The starting design was a helical minibinder of 65 residues, modelled with its second and third helices against a Roadblock/LAMTOR2 domain-containing protein from the Asgard archaea. All structures and binding effects described here were computed, not measured.

Target, possibly one domain of the full protein: MSEKLVNTATEFRDEIPELEGLLIGKLDGTKLWGDTLKDLNHEFILSSASVAVRATMKISEAIDKKSINQLDVEISGGYVTIIVLKKGLVLGFYGEDARAQLGIIKKNLGTFAQKIEKLI

Starting binder: MTARHEREIEAAVDRLLRENRGVSSEELFARARQGVEEFAEENGVDYDDVFIYYMGTLPDRLAQQ

Modelled complex:
């Protein structure tokens, strides 16, 4: 139910003020839910995340592994965490000021993503 | 996937953008995803390879508008 998805995502977004954005999509990049502080193109971000996941799966295959669970990316000015679920993607991004909290943020995103998996 | 397929995908992205001026991002990306599916099926090319190239090309072309 998309209403339960929205409520769960909204509650989580309120709990992690360090996030500059939180996006939920299908594996093909279709947007299911998103909230970003800046007015950003959510479809573009989710589609690009799907490209990154699929491209990274090629590395996994080349080293004789099976799947990708998560991408953690350090970029100029911040970080992006992409959690890969069976039916979708959860993407959070946050600024360099959150560096000391990376471990906690990633853990909370992981727990959140498991709740989302059941709702999509 | 071949260099010819890559050129055809670029042409498909250019056509997508030309024919869909003024539609929402949601509609544009939905049509792009359909284009990926159609290209992969018609050409017998791996869906993920087409997705990566097609959806990787789309942002570059959008930035040029």
């Amino acid at each position: 139910m998309s209403e339960k998805l929205v409520n769960t995502a909204t509650e989580f977004r309120d709990e992690i003020p360090e996030l500059e954005g939180l996006l939920i999509g299908k594996l093909d990049g279709t947007k299911l839910w998103g909230d970003t502080l800046k007015d950003l193109n959510h479809e573009f971000i989710l589609s690009s995340a799907s490209v990154a996941v699929r491209a990274t799966m090629k590395i996994s295959e080349a080293i004789d592994k099976k799947s990708i669970n998560q991408l953690d990316v350090e970029i100029s000015g911040g970080y992006v965490t992409i959690i890969v679920l069976k039916k979708g993607l959860v993407l959070g991004f946050y600024g360099e000021d959150a560096r000391a909290q990376l471990g906690i943020i990633k853990k909370n995103l992981g727990t959140f993503a498991q709740k989302i998996e059941k709702l999509i | 996937m071949t260099a010819r397929h890559e050129r055809e995908i670029e042409a498909a992205v250019d056509r997508l953008l030309r024919e869909n001026r003024g539609v929402s991002s949601e509609e544009l990306f939905a049509r792009a995803r359909q284009g990926v599916e159609e290209f992969a099926e018609e050409n017998g090319v791996d869906y993920d390879d087409v997705f990566i190239y097609y959806m990787g090309t789309l942002p570059d072309r959008l930035a040029q508008q």

The site ran along a target helix from E43 to K58 and took in the loop residues D28, G29, T30 and N41. From the binder's second helix, F29 lay against the target helix, while S25 and R33 made polar contacts with the loops. Its third helix supplied nonpolar packing through F51, I52 and P59, and its D48 and D49 paired with the target's R54 and K58.

The first mutant was S25E+D48Q. In the starting design, S25 hydrogen-bonded to the target's N41, and D48 formed a salt bridge with its R54. The bottom line was far poorer predicted binding. No reliable bound arrangement emerged, so the starting design stayed on as the parent, the design from which new mutants were made. Neutral glutamine cannot keep a salt bridge, and glutamate may have been too long for the serine's place.

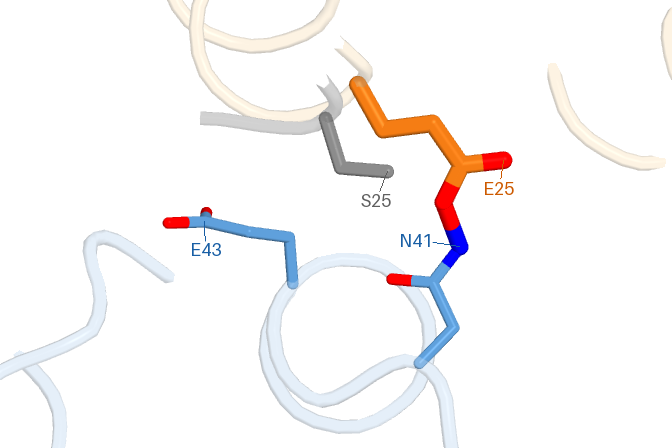
S25E near target N41 and E43, with the old side chain in gray, the new one in orange and target residues in blue. Dashes in these pictures mark polar contacts in a single prediction; some don't hold up in repeat predictions, and the text doesn't count them.

S25N+F51Y changed the same serine along with F51, which rested against the target's D28, S50, V51 and R54. This yielded a binder predicted to grip more firmly, and it became the parent. N25 lay against target N41, and binder D48 added packing with target R54. Y51 kept the old ring's contacts and gained a hydrogen bond to the backbone of target D28. That extra anchor plausibly helped, although the two mutations were not tested apart.

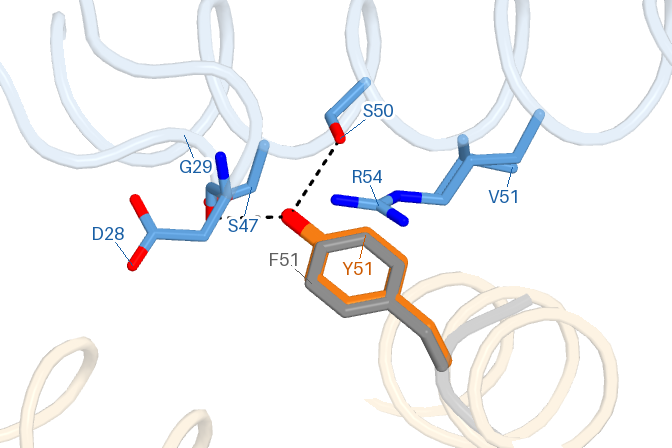
F51Y among target D28, G29, S47, S50, V51 and R54.

Y51F+M55I removed that tyrosine's hydroxyl and replaced M55, a third-helix residue that only grazed the target's V51. The predicted effect on binding was a probable impairment. I55 packed against target S47 and V51, but the backbone hydrogen bond disappeared, as did binder D48's packing with target R54. The added nonpolar contact apparently did not make up for these losses.

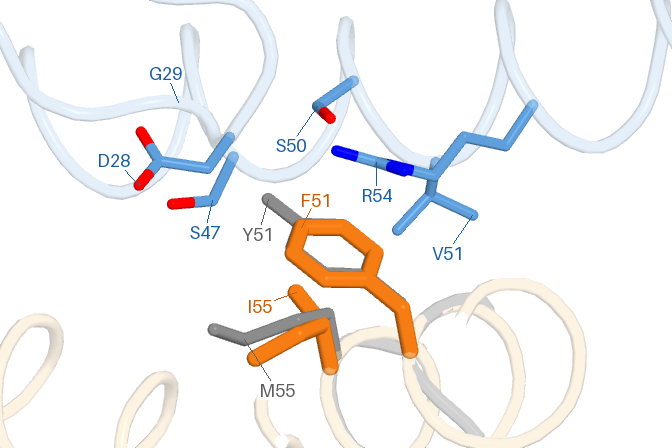
Y51F+M55I with target D28, G29, S47, S50, V51 and R54.

Next came R33Q+P59S. R33 formed salt bridges with the target's D28 and E43 and a hydrogen bond to its T30, while P59 touched its F44. Computed binding deteriorated sharply, and the mutant could not be placed with confidence. Glutamine lacks the charge and reach that probably suited arginine to this acidic patch, and serine offers an aromatic ring little nonpolar surface.

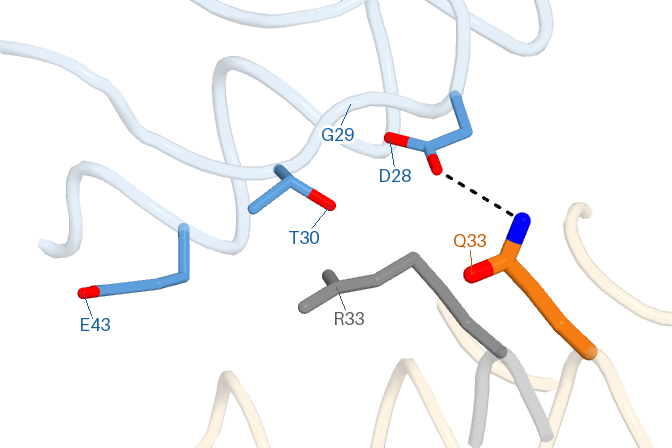
R33Q beside target D28, G29, T30 and E43.

F29Y+Y47F added a hydroxyl to F29, which sat against target E43, F44 and S47, and took one from Y47, which brushed target D28 and R54 from the third helix. Given these mutations, the mutant was expected to fall short of the parent. Y29 kept the same neighbours, and F47 still brushed target R54 but no longer D28. Such small contact changes did not explain the decline.

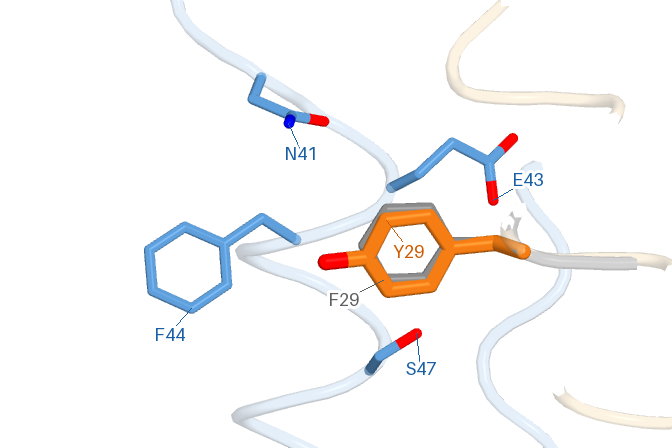
F29Y with target N41, E43, F44 and S47.

F29Y+P59F combined the same tyrosine with a replacement for the proline beside target F44. Predicted binding improved, tentatively, and both mutations were carried forward. Y29 again added no contacts, but F59 spread across target F44, S47, S48 and V51, and binder I52 also reached V51. Fuller coverage of the target helix seemed the likeliest source of the gain.

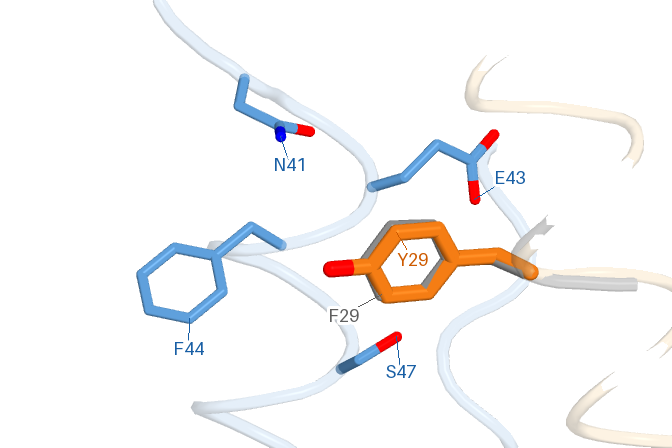
F29Y alongside target N41, E43, F44 and S47.

Y51Q+I52F altered two neighbours in the third helix: the tyrosine bonded to target D28, and the isoleucine lying on target V51, R54 and A55. The upshot was much poorer modelled binding, with no trustworthy complex to inspect. Glutamine can form hydrogen bonds but lacks a ring's broad packing face, and phenylalanine may have crowded the isoleucine's space.

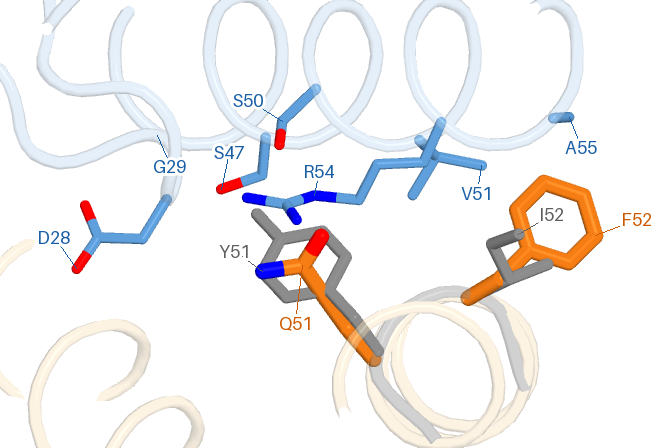
Y51Q+I52F overlaid on the parent's pose, with target D28, G29, S47, S50, V51, R54 and A55.

E26R+F59E reversed the charge of E26, a second-helix residue just within reach of target E43, and replaced the ring covering target F44, S47, S48 and V51. The resulting binder was predicted to hold on far less firmly than the parent. Its position on the target was uncertain. Burying a charge beside the target's F44 and V51 would probably be costly, though E26R may have contributed.

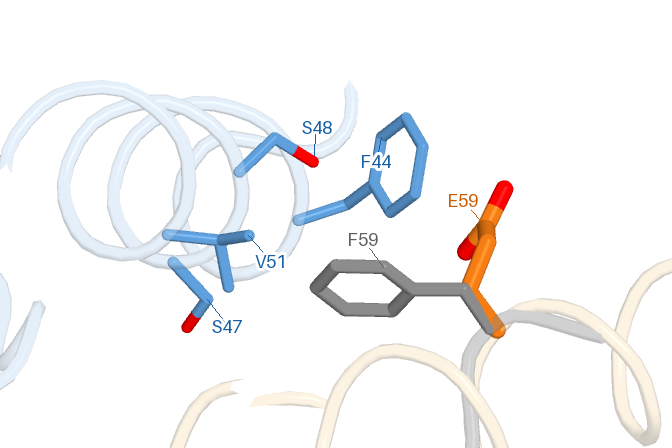
F59E overlaid on the parent's pose, with target F44, S47, S48 and V51.

In R33H+F59W, histidine replaced the arginine bridging target D28 and E43, and tryptophan replaced the phenylalanine on target F44. The prediction was a probable, and large, impairment, with no dependable binding mode. Histidine is shorter than arginine and mostly uncharged, so it was unlikely to keep the salt bridges. Tryptophan may also have been too bulky.

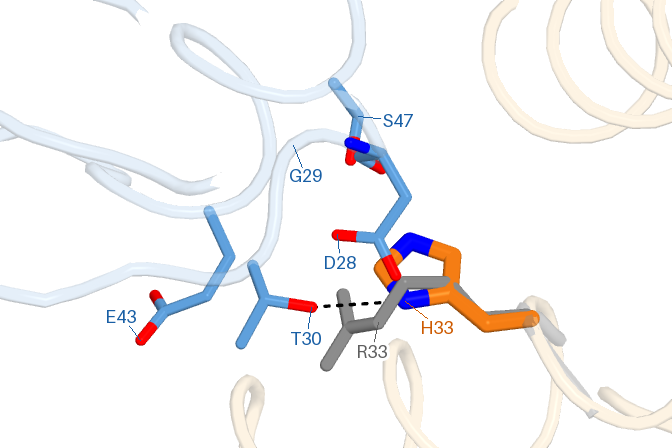
R33H near target D28, G29, T30, E43 and S47.

D49A+I52P changed the aspartate paired with target K58 and the isoleucine against target V51, R54 and A55. Modelled binding deteriorated greatly, leaving no convincing placement. Alanine cannot supply the charge, and proline, which lacks a backbone NH, may have distorted the third helix just where it met the target.

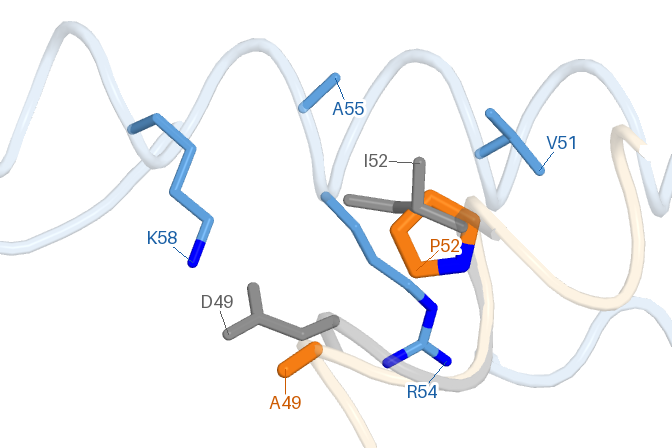
D49A+I52P overlaid on the parent's pose, with target V51, R54, A55 and K58.

N25S+F59L restored serine where asparagine was by then hydrogen-bonding to target N41, and put leucine in place of the ring spanning target F44, S47, S48 and V51. Given this pair, the mutant was expected to surpass the parent, and it took over that role. L59 kept all those partners except V51, and binder L62 and A63 now met target F44. S25 only skimmed target N41 and E43. The binder also gave up R33's bridge to target E43, D48's packing with target R54 and I52's with target V51. The smaller leucine may have let the end of the helix settle around the target's F44, outweighing those losses.

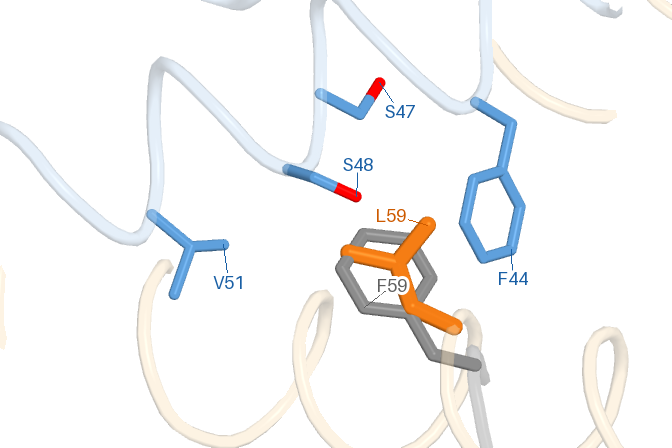
F59L against target F44, S47, S48 and V51.

E26R+L59I revisited the glutamate near target E43 and exchanged the leucine on target F44, S47 and S48 for its isomer. The tentative prediction was greatly reduced binding. Both new residues kept their predecessors' partners, but binder L62 and A63 lost contact with target F44. Isoleucine branches closer to the backbone and may have shifted the end of the helix, although its effect could not be separated from that of E26R.

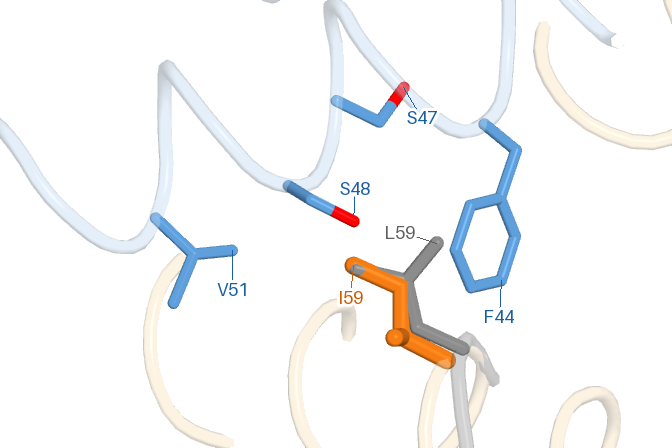
L59I against target F44, S47, S48 and V51.

D49R+L59Y reversed the charge facing target K58 and replaced that same leucine with tyrosine. The bottom line was far weaker computed binding, without a credible bound structure. Arginine would probably repel the target's lysine. Since phenylalanine had been accommodated at binder position 59, any difficulty with tyrosine may have come from its hydroxyl.

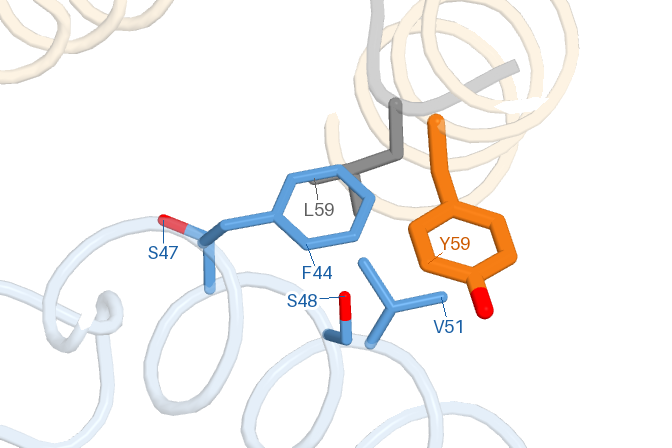
L59Y with target F44, S47, S48 and V51.

H5Q+Y51F changed a first-helix histidine that had no steady target contact, together with the tyrosine that now hydrogen-bonded to both target S50 and the backbone of target D28. It yielded a binder predicted to grip less firmly than the parent. F51 preserved the packing but lost both bonds. With H5Q away from the interface, this was the clearest suggestion that the hydroxyl mattered.

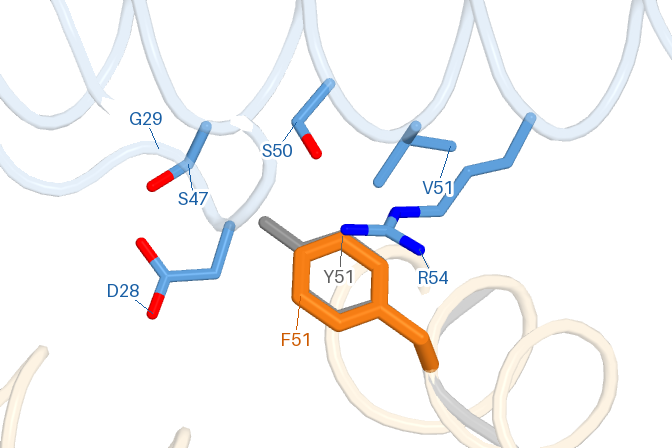
Y51F among target D28, G29, S47, S50, V51 and R54.

Y47F+D49P altered the tyrosine at the fringe of target D28 and R54 and the aspartate bridging to target K58. The calculation pointed to a severe impairment and left the binder's position unresolved. Proline removed a complementary charge and may also have disturbed the early part of the third helix.

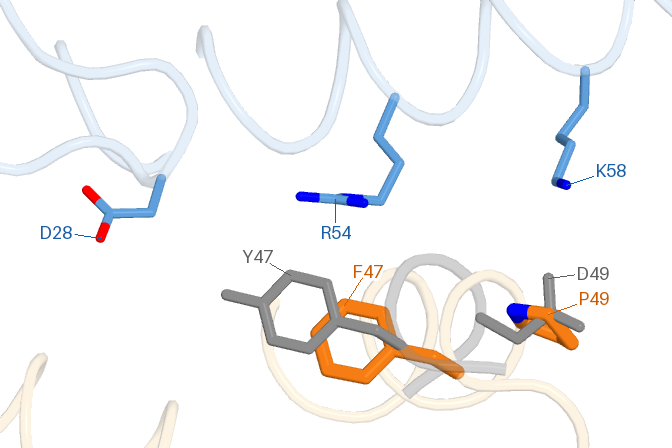
Y47F+D49P near target D28, R54 and K58.

I52V+M55F shortened the side chain on target R54 and A55 and put a ring where methionine lightly touched target S47 and V51. Predicted binding deteriorated steeply. V52 reached only target R54, F55 packed against target S47, and binder L62 and A63 came away from target F44. Valine may have left a gap while the rigid ring propped the helix away.

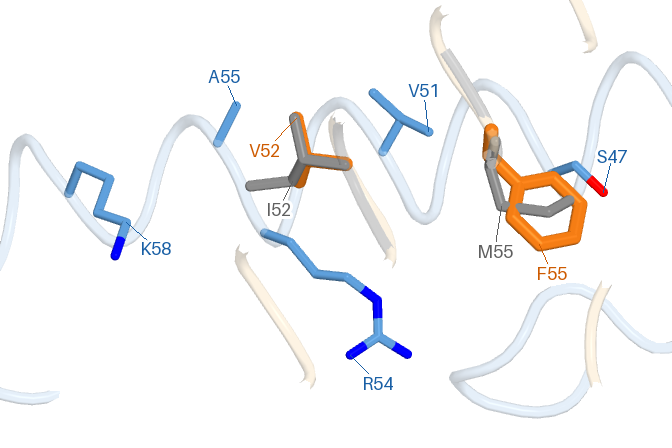
I52V+M55F with target S47, V51, R54, A55 and K58.

Y29F+E38R restored the original ring against target E43, F44 and S47 and reversed a second-helix charge that had no lasting contact with the target. With these changes, the mutant was expected to bind better than the parent, and both were kept. F29 had the same partners as before, R38 made no steady contact, and binder A63 left target F44. The contacts did not explain the gain. Shedding a hydroxyl that had no partner, or making an acidic binder less negative, might have helped.

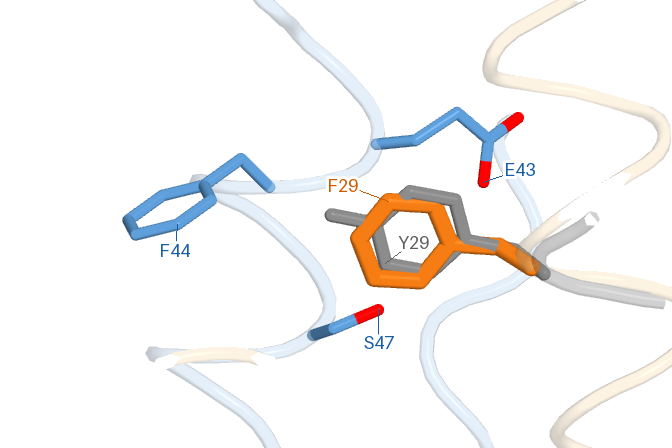
Y29F beside target E43, F44 and S47.

Y51Q+I52W replaced the tyrosine anchored to target D28 and S50 and the isoleucine on target R54 and A55. Computed binding was, tentatively, much reduced, and no reliable complex emerged. As with Y51Q+I52F, losing the ring at one position, adding bulk at the next, or both could have spoiled the fit.

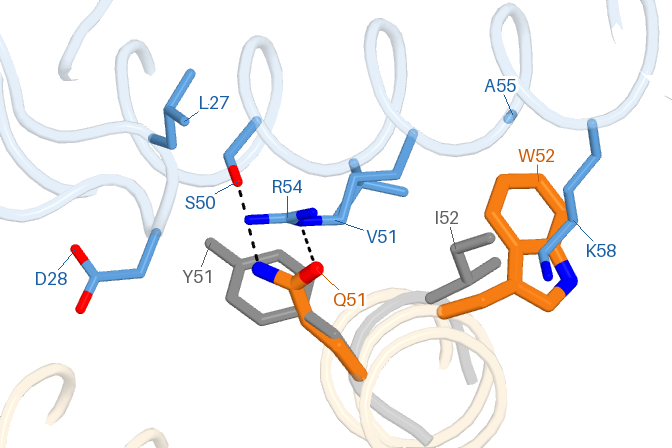
Y51Q+I52W with target L27, D28, S50, V51, R54, A55 and K58.

D48Y+M55N exchanged the aspartate paired with target R54 and the methionine skimming target S47 and V51. The net result was far poorer predicted binding, with no well-defined placement. Like the earlier D48Q, tyrosine removed the charge needed for the salt bridge, and polar asparagine may have been a poor neighbour for the target's valine.

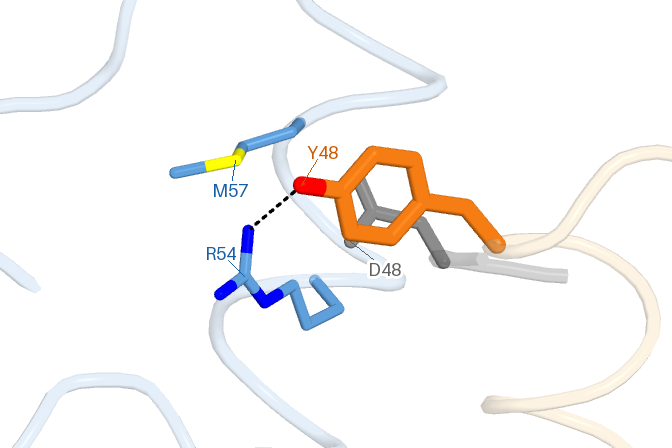
D48Y near target R54 and M57.

The best design overall was the one produced by Y29F+E38R. It differed from the start by E38R+F51Y+P59L, was predicted to bind far better, and had a confidently modelled interface.

Final binder: MTARHEREIEAAVDRLLRENRGVSSEELFARARQGVERFAEENGVDYDDVYIYYMGTLLDRLAQQ

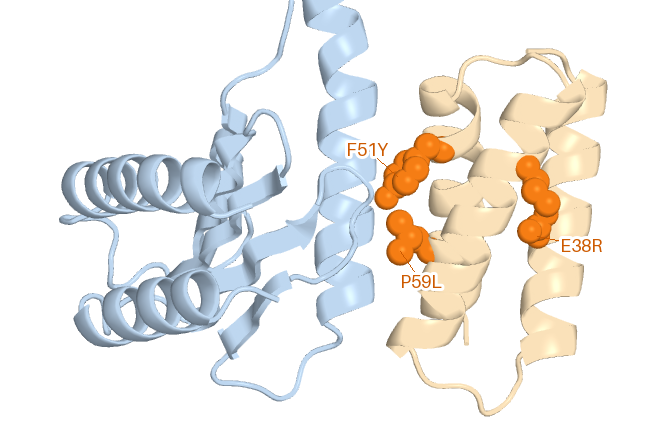
The final complex, with the target in pale blue, the binder in pale orange and the side chains that differ from the start as orange spheres.

Against this target, the predictions favor a closely fitted nonpolar core bordered by complementary charges. In the core, they favor tyrosine at binder position 51, whose ring packs while its hydroxyl bonds to the target's D28 backbone and S50, and isoleucine at 52 against target R54 and A55. Around the target's F44, they favor phenylalanine at binder position 29 and leucine at 59, supported by L62. At the border, they favor keeping binder R33 by target D28 and T30, binder D48 and D49 opposite target R54 and K58, and a small polar residue at 25 near target N41.

The predictions argue against removing those charges, putting proline at binder position 49 or 52, or stripping the hydroxyl or ring from 51. Mutants also fared worse when they resized I52, replaced M55, carried E26R, or placed a polar, charged, very large or beta-branched side chain at 59. Because every mutant carried two mutations, each of these preferences remains an inference from pairs.